# Substitutions in an antibody Fv against a Sinomonas helicase-associated domain

The starting design was a 230-residue antibody Fv that had no reliable modelled placement on its target, a helicase-associated domain-containing protein from Sinomonas atrocyanea (possibly a single domain of it). All structures and binding outcomes here were computed, not measured.

Target: MNRDLHTRFGRDITGLPALRQQGEQEFAARANELSAFMRERDRAPEAAAAHDAAEARLGSWLDGQRAADRRGRLSPHRADALQGVLGRGWSSAR

Starting design: VH: EVQLVESGGGLVQPGGSLRLSCAASGFTFSDYEMNWVRQAPGKGLEWVSYISMDGDNTYYADSVKGRFTISRDNAKNSLYLQMNSLRAEDTAVYYCARVGEEGGPNIYFDHWGQGTLVTVSS VL: DIQLTQSPSSLSASVGDRVTITCQASQDINNYLNWYQQKPGKAPKLLIYDASTLHTGVPSRFSGSGSGTDFTFTISSLQPEDIATYYCQQGGYGETSTFGGGTKVEIK

The predicted pose of the binder on its target:
């Protein structure tokens, strides 16, 4: 029995409010947007992008995910998805 | 029922030290990030400090960095703020605040204690 | 360091009025903005998180909107018990948190 997986995902899966499920959809949309940006630009988006508001928004979202992962708040499935797009060490506070 | 009870406030002279405590009950304390937030009399809210669930990561407002230390003892369900080199501008009600459990990167405070008053005066 | 500019600093309105408070961030903070109510002599109470999500038990006359740098908090029909100071707060972007300066709401 994979008790650790059930514990990690149980609260997200077991009848969470519709707003939390909407949050899963929003995460997936941003992760897809990030993947497309990475393919097109061959770099991560930056929150400080002065000339590209769409890049700045995506960069600020990514910085939030990095901070959450460093704090241990990011769910395993979200962390795995972002590592898949960005590679190992994606959340390091350099 | 979630409860957060601060204690340790009082009158202290400038340059002095004081240690605040926050006793938590009604939830699994070690599953939650904690913060200190203060409010000077008649003024707005000011974030002071953050500590991660296991205590390994701490962050401070610039106004207190180097003088204040946040810590926790998960076995005792307690949060602490050690305040050194106190100044008149540190006079405030100090609240302990629990970060909400909803996943994601946003840090918001879903429960607050009633606060403890620290007065720094000659 | 992220600054939040909250407007107005105070307002007076009649029972039943629509009240609008704004919060502007010094840089893009996505939807990592939260709203609190503080009644005189009491601790703050969370109303809204993630810019627009009502916290459990909060009356539906309260709402929030916005993302990026510009955020709005609305009371659709002001009630006598809504006399309080309201604060916006950002957290989760980077390592620090910040509060706006507050908006005192009074009944005229």
């Amino acid at each position: 029995m994979n008790r650790d997986l059930h514990t990690r995902f149980g609260r997200d899966i077991t009848g969470l409010p519709a707003l939390r499920q909407q949050g899963e959809q929003e995460f997936a949309a941003r992760a897809n947007e990030l993947s497309a940006f990475m393919r097109e630009r061959d770099r991560a988006p930056e929150a400080a992008a002065a000339h590209d508001a769409a890049e700045a928004r995506l960069g600020s979202w990514l910085d939030g995910q990095r901070a959450a992962d460093r704090r241990g708040r990011l769910s395993p499935h979200r962390a795995d998805a972002l590592q898949g797009v960005l590679g190992r060490g994606w959340s390091s506070a350099r | 029922e979630v409860q957060l009870v601060e204690s340790g406030g009082g009158l202290v002279q400038p340059g002095g030290s004081l240690r605040l405590s926050c006793a938590a009950s009604g939830f699994t304390f070690s599953d939650y990030e904690m913060n200190w937030v203060r409010q000077a009399p008649g003024k707005g809210l000011e974030w002071v400090s953050y500590i991660s669930m296991d205590g390994d990561n701490t962050y401070y407002a610039d106004s207190v960095k180097g003088r204040f230390t946040i810590s926790r003892d998960n076995a005792k369900n307690s949060l602490y703020l050690q305040m050194n080199s106190l100044r008149a501008e540190d006079t405030a009600v100090y609240y302990c605040a629990r970060v909400g459990e909803e996943g994601g990167p946003n840090i918001y405070f879903d429960h607050w204690g009633q606060g403890t008053l620290v007065t720094v005066s000659s | 360091d992220i600054q939040l500019t909250q407007s107005p600093s105070s307002l007076s309105a009649s029972v039943g009025d629509r009240v609008t408070i704004t919060c502007q961030a010094s840089q893009d903070i996505n939807n990592y903005l939260n709203w609190y109510q503080q009644k005189p002599g009491k601790a703050p109470k969370l109303l809204i998180y993630d810019a627009s999500t009502l916290h459990t038990g909060v009356p539906s006359r309260f709402s929030g909107s916005g993302s990026g740098t510009d955020f709005t908090f609305t009371i659709s029909s002001l009630q006598p018990e809504d006399i309080a100071t309201y604060y916006c707060q950002q957290g989760g972007y980077g390592e620090t948190s910040t509060f706006g300066g507050g908006t005192k709401v009074e009944i005229k």

Numbering runs sequentially along each chain. HC and LC mark the binder's heavy and light chains, and residues without a prefix are the target's. Each variant was built on and compared with the baseline, the best design up to that point.

## LC Y32→Q

LC Y32, in CDR-L1, had no assignable contacts in the unsettled starting complex. The predicted binding call for LC Y32→Q was a loss. The placement remained uncertain, so no contact could explain the result.

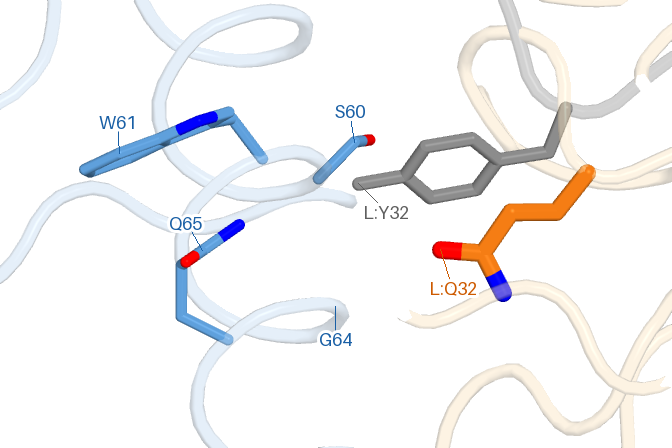
LC Y32→Q near target S60, W61, G64 and Q65, with the old side chain gray, the new one orange and target residues blue. These views use one predicted model apiece and draw its polar contacts as dashes; a bond that most other predictions lack is treated as absent in the text.

## HC E101→V + HC G104→S + HC P105→S + LC E95→P

These substitutions changed CDR-H3 and CDR-L3 residues with no established partners. In the model, the variant bound the target less well. It removed acidic side chains and altered loop flexibility, but with the pose still unresolved, no single cause could be identified.

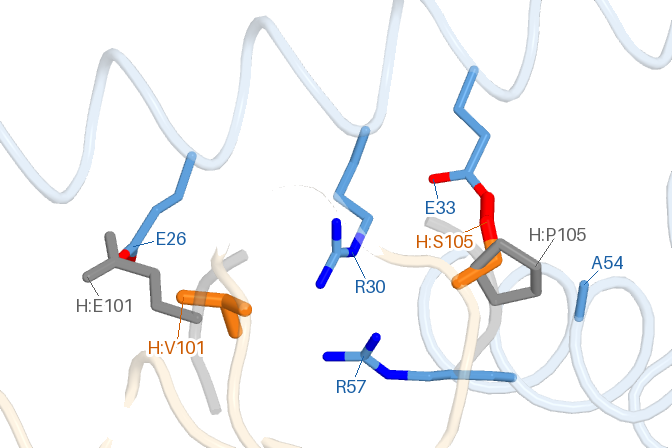
HC P105→S and HC E101→V near target E26, R30, E33, A54 and R57, with the old binder overlaid on the new pose.

## HC D54→S + HC E102→D + LC E95→P + LC T96→L

The original residues, in CDR-H2, CDR-H3 and CDR-L3, likewise lacked known contacts. The combination was expected to lower affinity, and again no dependable pose emerged. LC E95→P appeared in both unsuccessful combinations but was never tested alone.

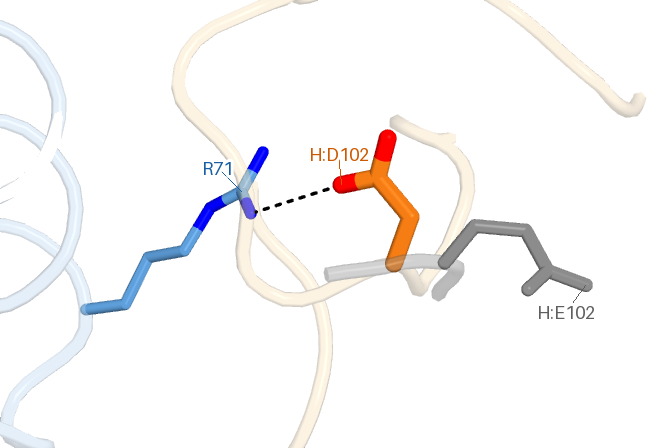
HC E102→D near target R71, with the old binder overlaid on the new pose.

## LC Y93→I

LC Y93, in CDR-L3, had no defined partner. Introduced into this binder, isoleucine was a large improvement for predicted binding. The complex now had a credible pose, with LC I93 resting against target S60. A compact, branched hydrophobic side chain probably fitted this helix face better than a long aromatic one. The variant became the baseline.

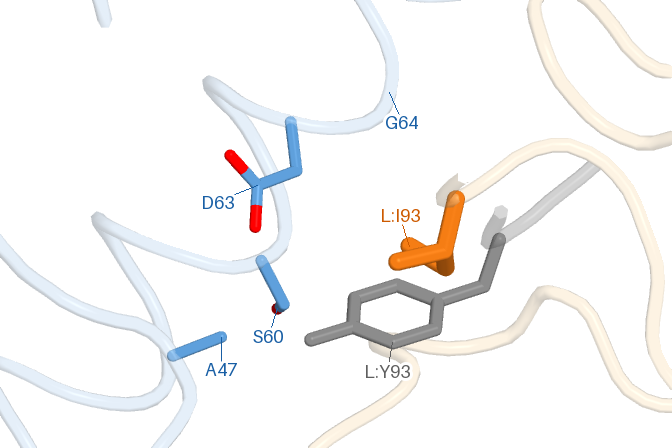
LC Y93→I near target A47, S60, D63 and G64.

## HC N57→K

HC N57, in CDR-H2, only grazed target R70 and R71. The lysine variant's predicted binding outperformed the baseline. Lysine reached those arginines no better, but LC N30 gained packing against target S60 and W61. Local contacts did not explain the gain, which may have come from a shift in how the Fv sat. HC K57 was carried forward.

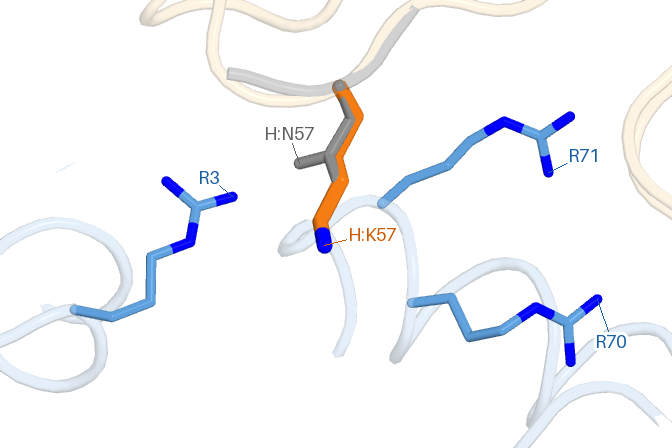
HC N57→K near target R3, R70 and R71, with the old binder overlaid on the new pose.

## HC E101→D

HC E101, in CDR-H3, formed a hydrogen bond with target T14. The aspartate variant was predicted to leave the binder about as able to bind. The shorter acid merely brushed target R8, and LC N30 lost its packing on W61. Apparently neither that packing nor the T14 bond mattered much. The baseline stood.

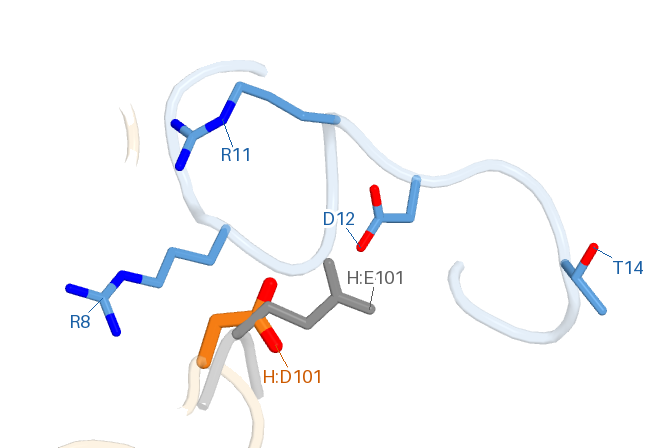
HC E101→D near target R8, R11, D12 and T14.

## HC K57→Y

HC K57 lay at the edge of target R70 and R71. The computed binding call for tyrosine was a loss. The ring packed against R70, R71 and G72, and the HC P105 backbone gained a hydrogen bond to R73. However, HC I107 lost its packing on R73, as did LC Y32 on G64. The bulky ring may have bought local contact at the expense of the wider fit, and lysine stayed.

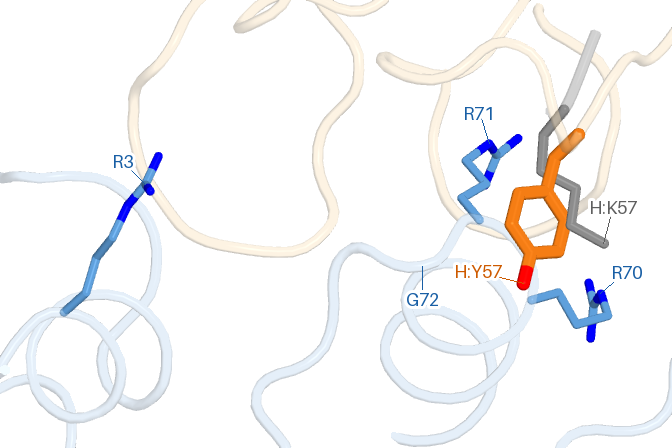
HC K57→Y near target R3, R70, R71 and G72.

## HC D54→N

HC D54, in CDR-H2, had no persistent contact with the target. The asparagine variant was modelled to bind about equally. The amide found no partner either, which suggested that charge mattered little here. The baseline was unchanged.

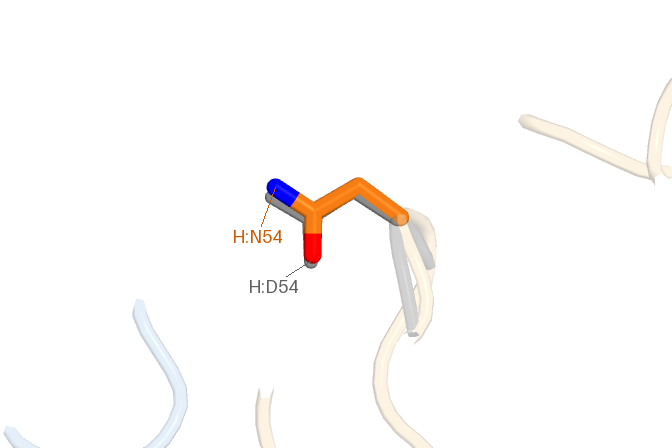
HC D54→N, with the old binder overlaid on the new pose and no target residue close enough to draw.

## HC Y50→E

HC Y50, in CDR-H2, packed against target R71. HC Y50→E was expected to leave affinity roughly intact. Glutamate kept the packing and added a salt bridge to R71, while HC E101 formed one with R11. Meanwhile HC I107 lost its packing on R71, and LC N30 its packing on W61. The gains and losses plausibly cancelled, and tyrosine was retained.

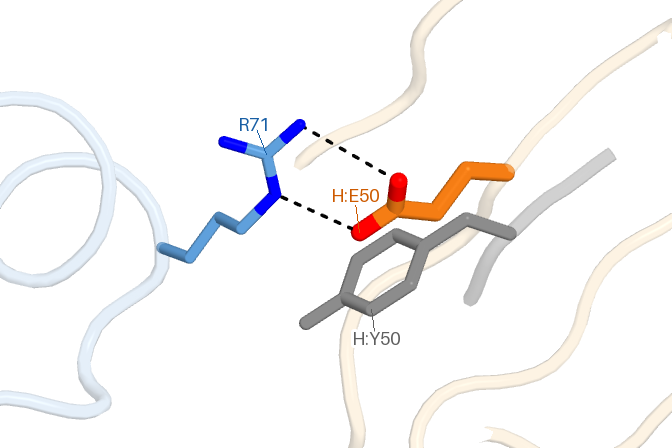
HC Y50→E beside target R71.

## HC E33→D + HC D54→N + LC G94→S + LC S97→I

HC E33, in CDR-H1, packed against target R73 and formed a salt bridge with it. In CDR-L3, the LC G94 backbone hydrogen-bonded to R71. HC D54 and LC S97 had no lasting contacts. Together, the substitutions were an improvement for predicted binding.

HC D33 kept the salt bridge without the packing, LC S94 kept the backbone bond, and HC N54 and LC I97 remained unengaged. Elsewhere, HC K57 now packed on R71, HC Y59 hydrogen-bonded to the R70 backbone, and LC E95 formed a salt bridge with R70, although the HC G104 backbone lost its bond to R73. A closer fit around R70 and R71 probably explained the gain, but no substitution could be credited alone. All were carried into the new baseline.

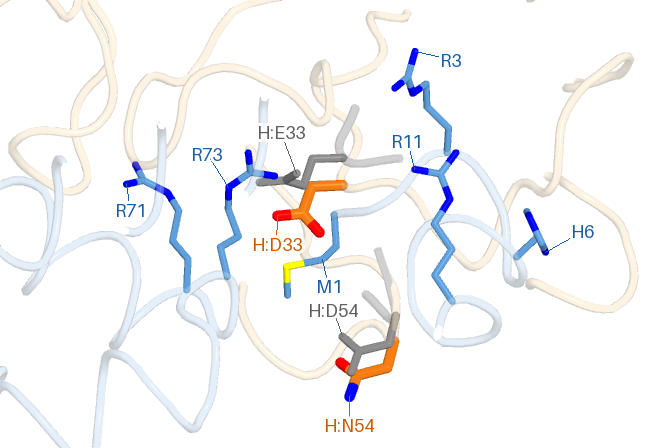
HC E33→D and HC D54→N near target M1, R3, H6, R11, R71 and R73.

## HC D31→T

HC D31, in CDR-H1, made only glancing contact with target R3. The threonine variant's computed binding paralleled the baseline. Its backbone hydrogen-bonded to R3, but a bond to this potentially mobile N-terminal loop seemed to add little. It was not adopted.

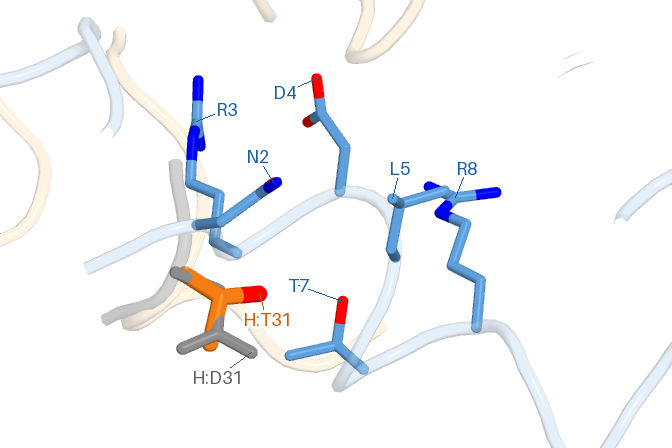
HC D31→T near target N2, R3, D4 and R8.

## HC E101→D, revisited

In this baseline, HC E101 only skimmed target R3. Aspartate was predicted to leave the binder about as able to bind. It held no steady contact, and the repeated neutral result suggested a peripheral position. Glutamate remained.

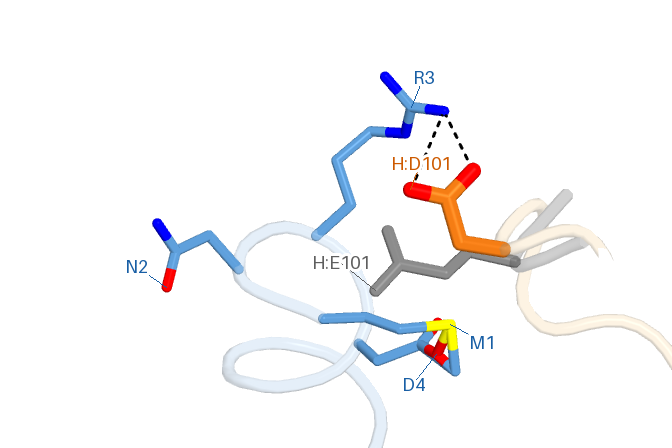
HC E101→D near target M1, N2, R3 and D4.

## HC Y32→R + HC V99→Y + HC P105→T + LC I93→V

HC Y32, in CDR-H1, had no stable partner. In CDR-H3, HC V99 grazed target R73 and HC P105 packed on G64, while LC I93 packed on S60 and D63. The predicted binding call for the combination was a loss.

HC R32 stayed unengaged and HC T105 still packed on G64. HC Y99 packed on and hydrogen-bonded to R73, which also gained a bond from the HC G104 backbone. However, LC V93 only brushed the helix, and packing disappeared between HC Y59 and R71, HC I107 and R73, and LC Y32 and G64. The looser fit probably outweighed the new bonds, though no single substitution was isolated. None was kept.

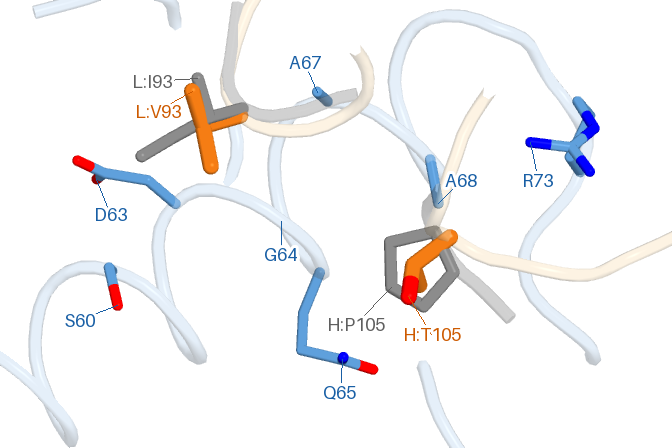
LC I93→V and HC P105→T near target S60, D63, G64, A67 and R73.

## HC D33→N

HC D33 formed a salt bridge with target R73. In the model, the asparagine variant bound less well. The similarly sized but neutral amide scarcely reached R73, and a new bond from the HC N106 backbone to that arginine did not compensate. Since both glutamate and aspartate had made the bridge, negative charge was the likely requirement. Aspartate stayed.

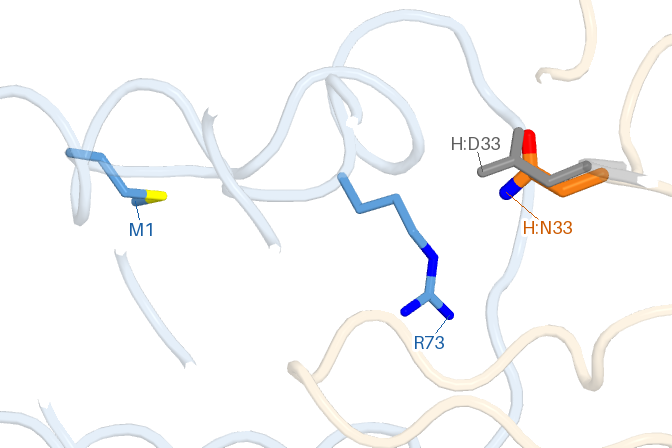
HC D33→N near target M1 and R73.

## HC Y50→F + LC I29→V + LC N30→S + LC G92→Y

HC Y50 packed on target R71. In CDR-L1, LC I29 grazed S60, while LC N30 packed on S60 and hydrogen-bonded to it and to the R57 backbone. LC G92, in CDR-L3, lay lightly against D63, G64, A67 and R71. The combination was expected to lower affinity sharply.

The model no longer placed the binder reliably. Tyrosine may have crowded the space that glycine left open, or serine may have broken the asparagine's hydrogen-bond network, but the causes could not be separated. The variant was discarded.

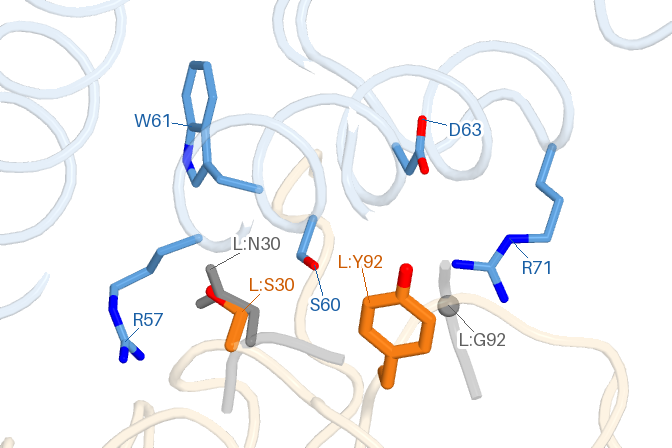
LC G92→Y and LC N30→S near target R57, S60, W61, D63 and R71.

## The final design

The best design carried HC E33→D + HC D54→N + HC N57→K + LC Y93→I + LC G94→S + LC S97→I. It was predicted to bind far better than the start, with a confidently modelled interface.

Final design: VH: EVQLVESGGGLVQPGGSLRLSCAASGFTFSDYDMNWVRQAPGKGLEWVSYISMNGDKTYYADSVKGRFTISRDNAKNSLYLQMNSLRAEDTAVYYCARVGEEGGPNIYFDHWGQGTLVTVSS VL: DIQLTQSPSSLSASVGDRVTITCQASQDINNYLNWYQQKPGKAPKLLIYDASTLHTGVPSRFSGSGSGTDFTFTISSLQPEDIATYYCQQGGISETITFGGGTKVEIK

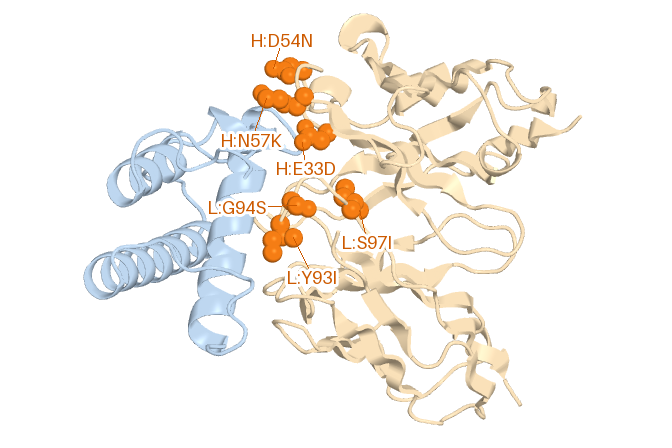
The final complex, with the target pale blue, the binder pale orange and side chains that differ from the start as orange spheres.

## What the target wants from a binder

The predictions favored a close fit along the target's helical surface from A56 to R71, with acidic partners for its arginines. LC D28 paired with R57, LC E95 with R70 and HC D33 with the loop residue R73, where removing the binder's charge was unfavorable.

Around the small residues S60 and G64, the favored arrangement combined isoleucine at LC 93, hydrogen bonds from LC D28 and LC N30, and packing from LC Y32 and HC P105. Target R71 was enclosed by HC Y50, HC K57, HC Y59 and HC I107, with backbone hydrogen bonds from LC S94 and LC E95. At the margins, framework LC S67 bonded to R57, and HC M53 packed on M1 and R8.

The conservative or small polar substitutions tested alone at HC 31, HC 54 and HC 101 made little predicted difference. The predictions argued against tyrosine at HC 57 or LC 93 and glutamine at LC 32. Less directly, they cautioned against shortening LC I93 or LC N30 and enlarging LC G92. New contacts brought no predicted benefit when they came at the cost of existing packing on G64, R71 or R73.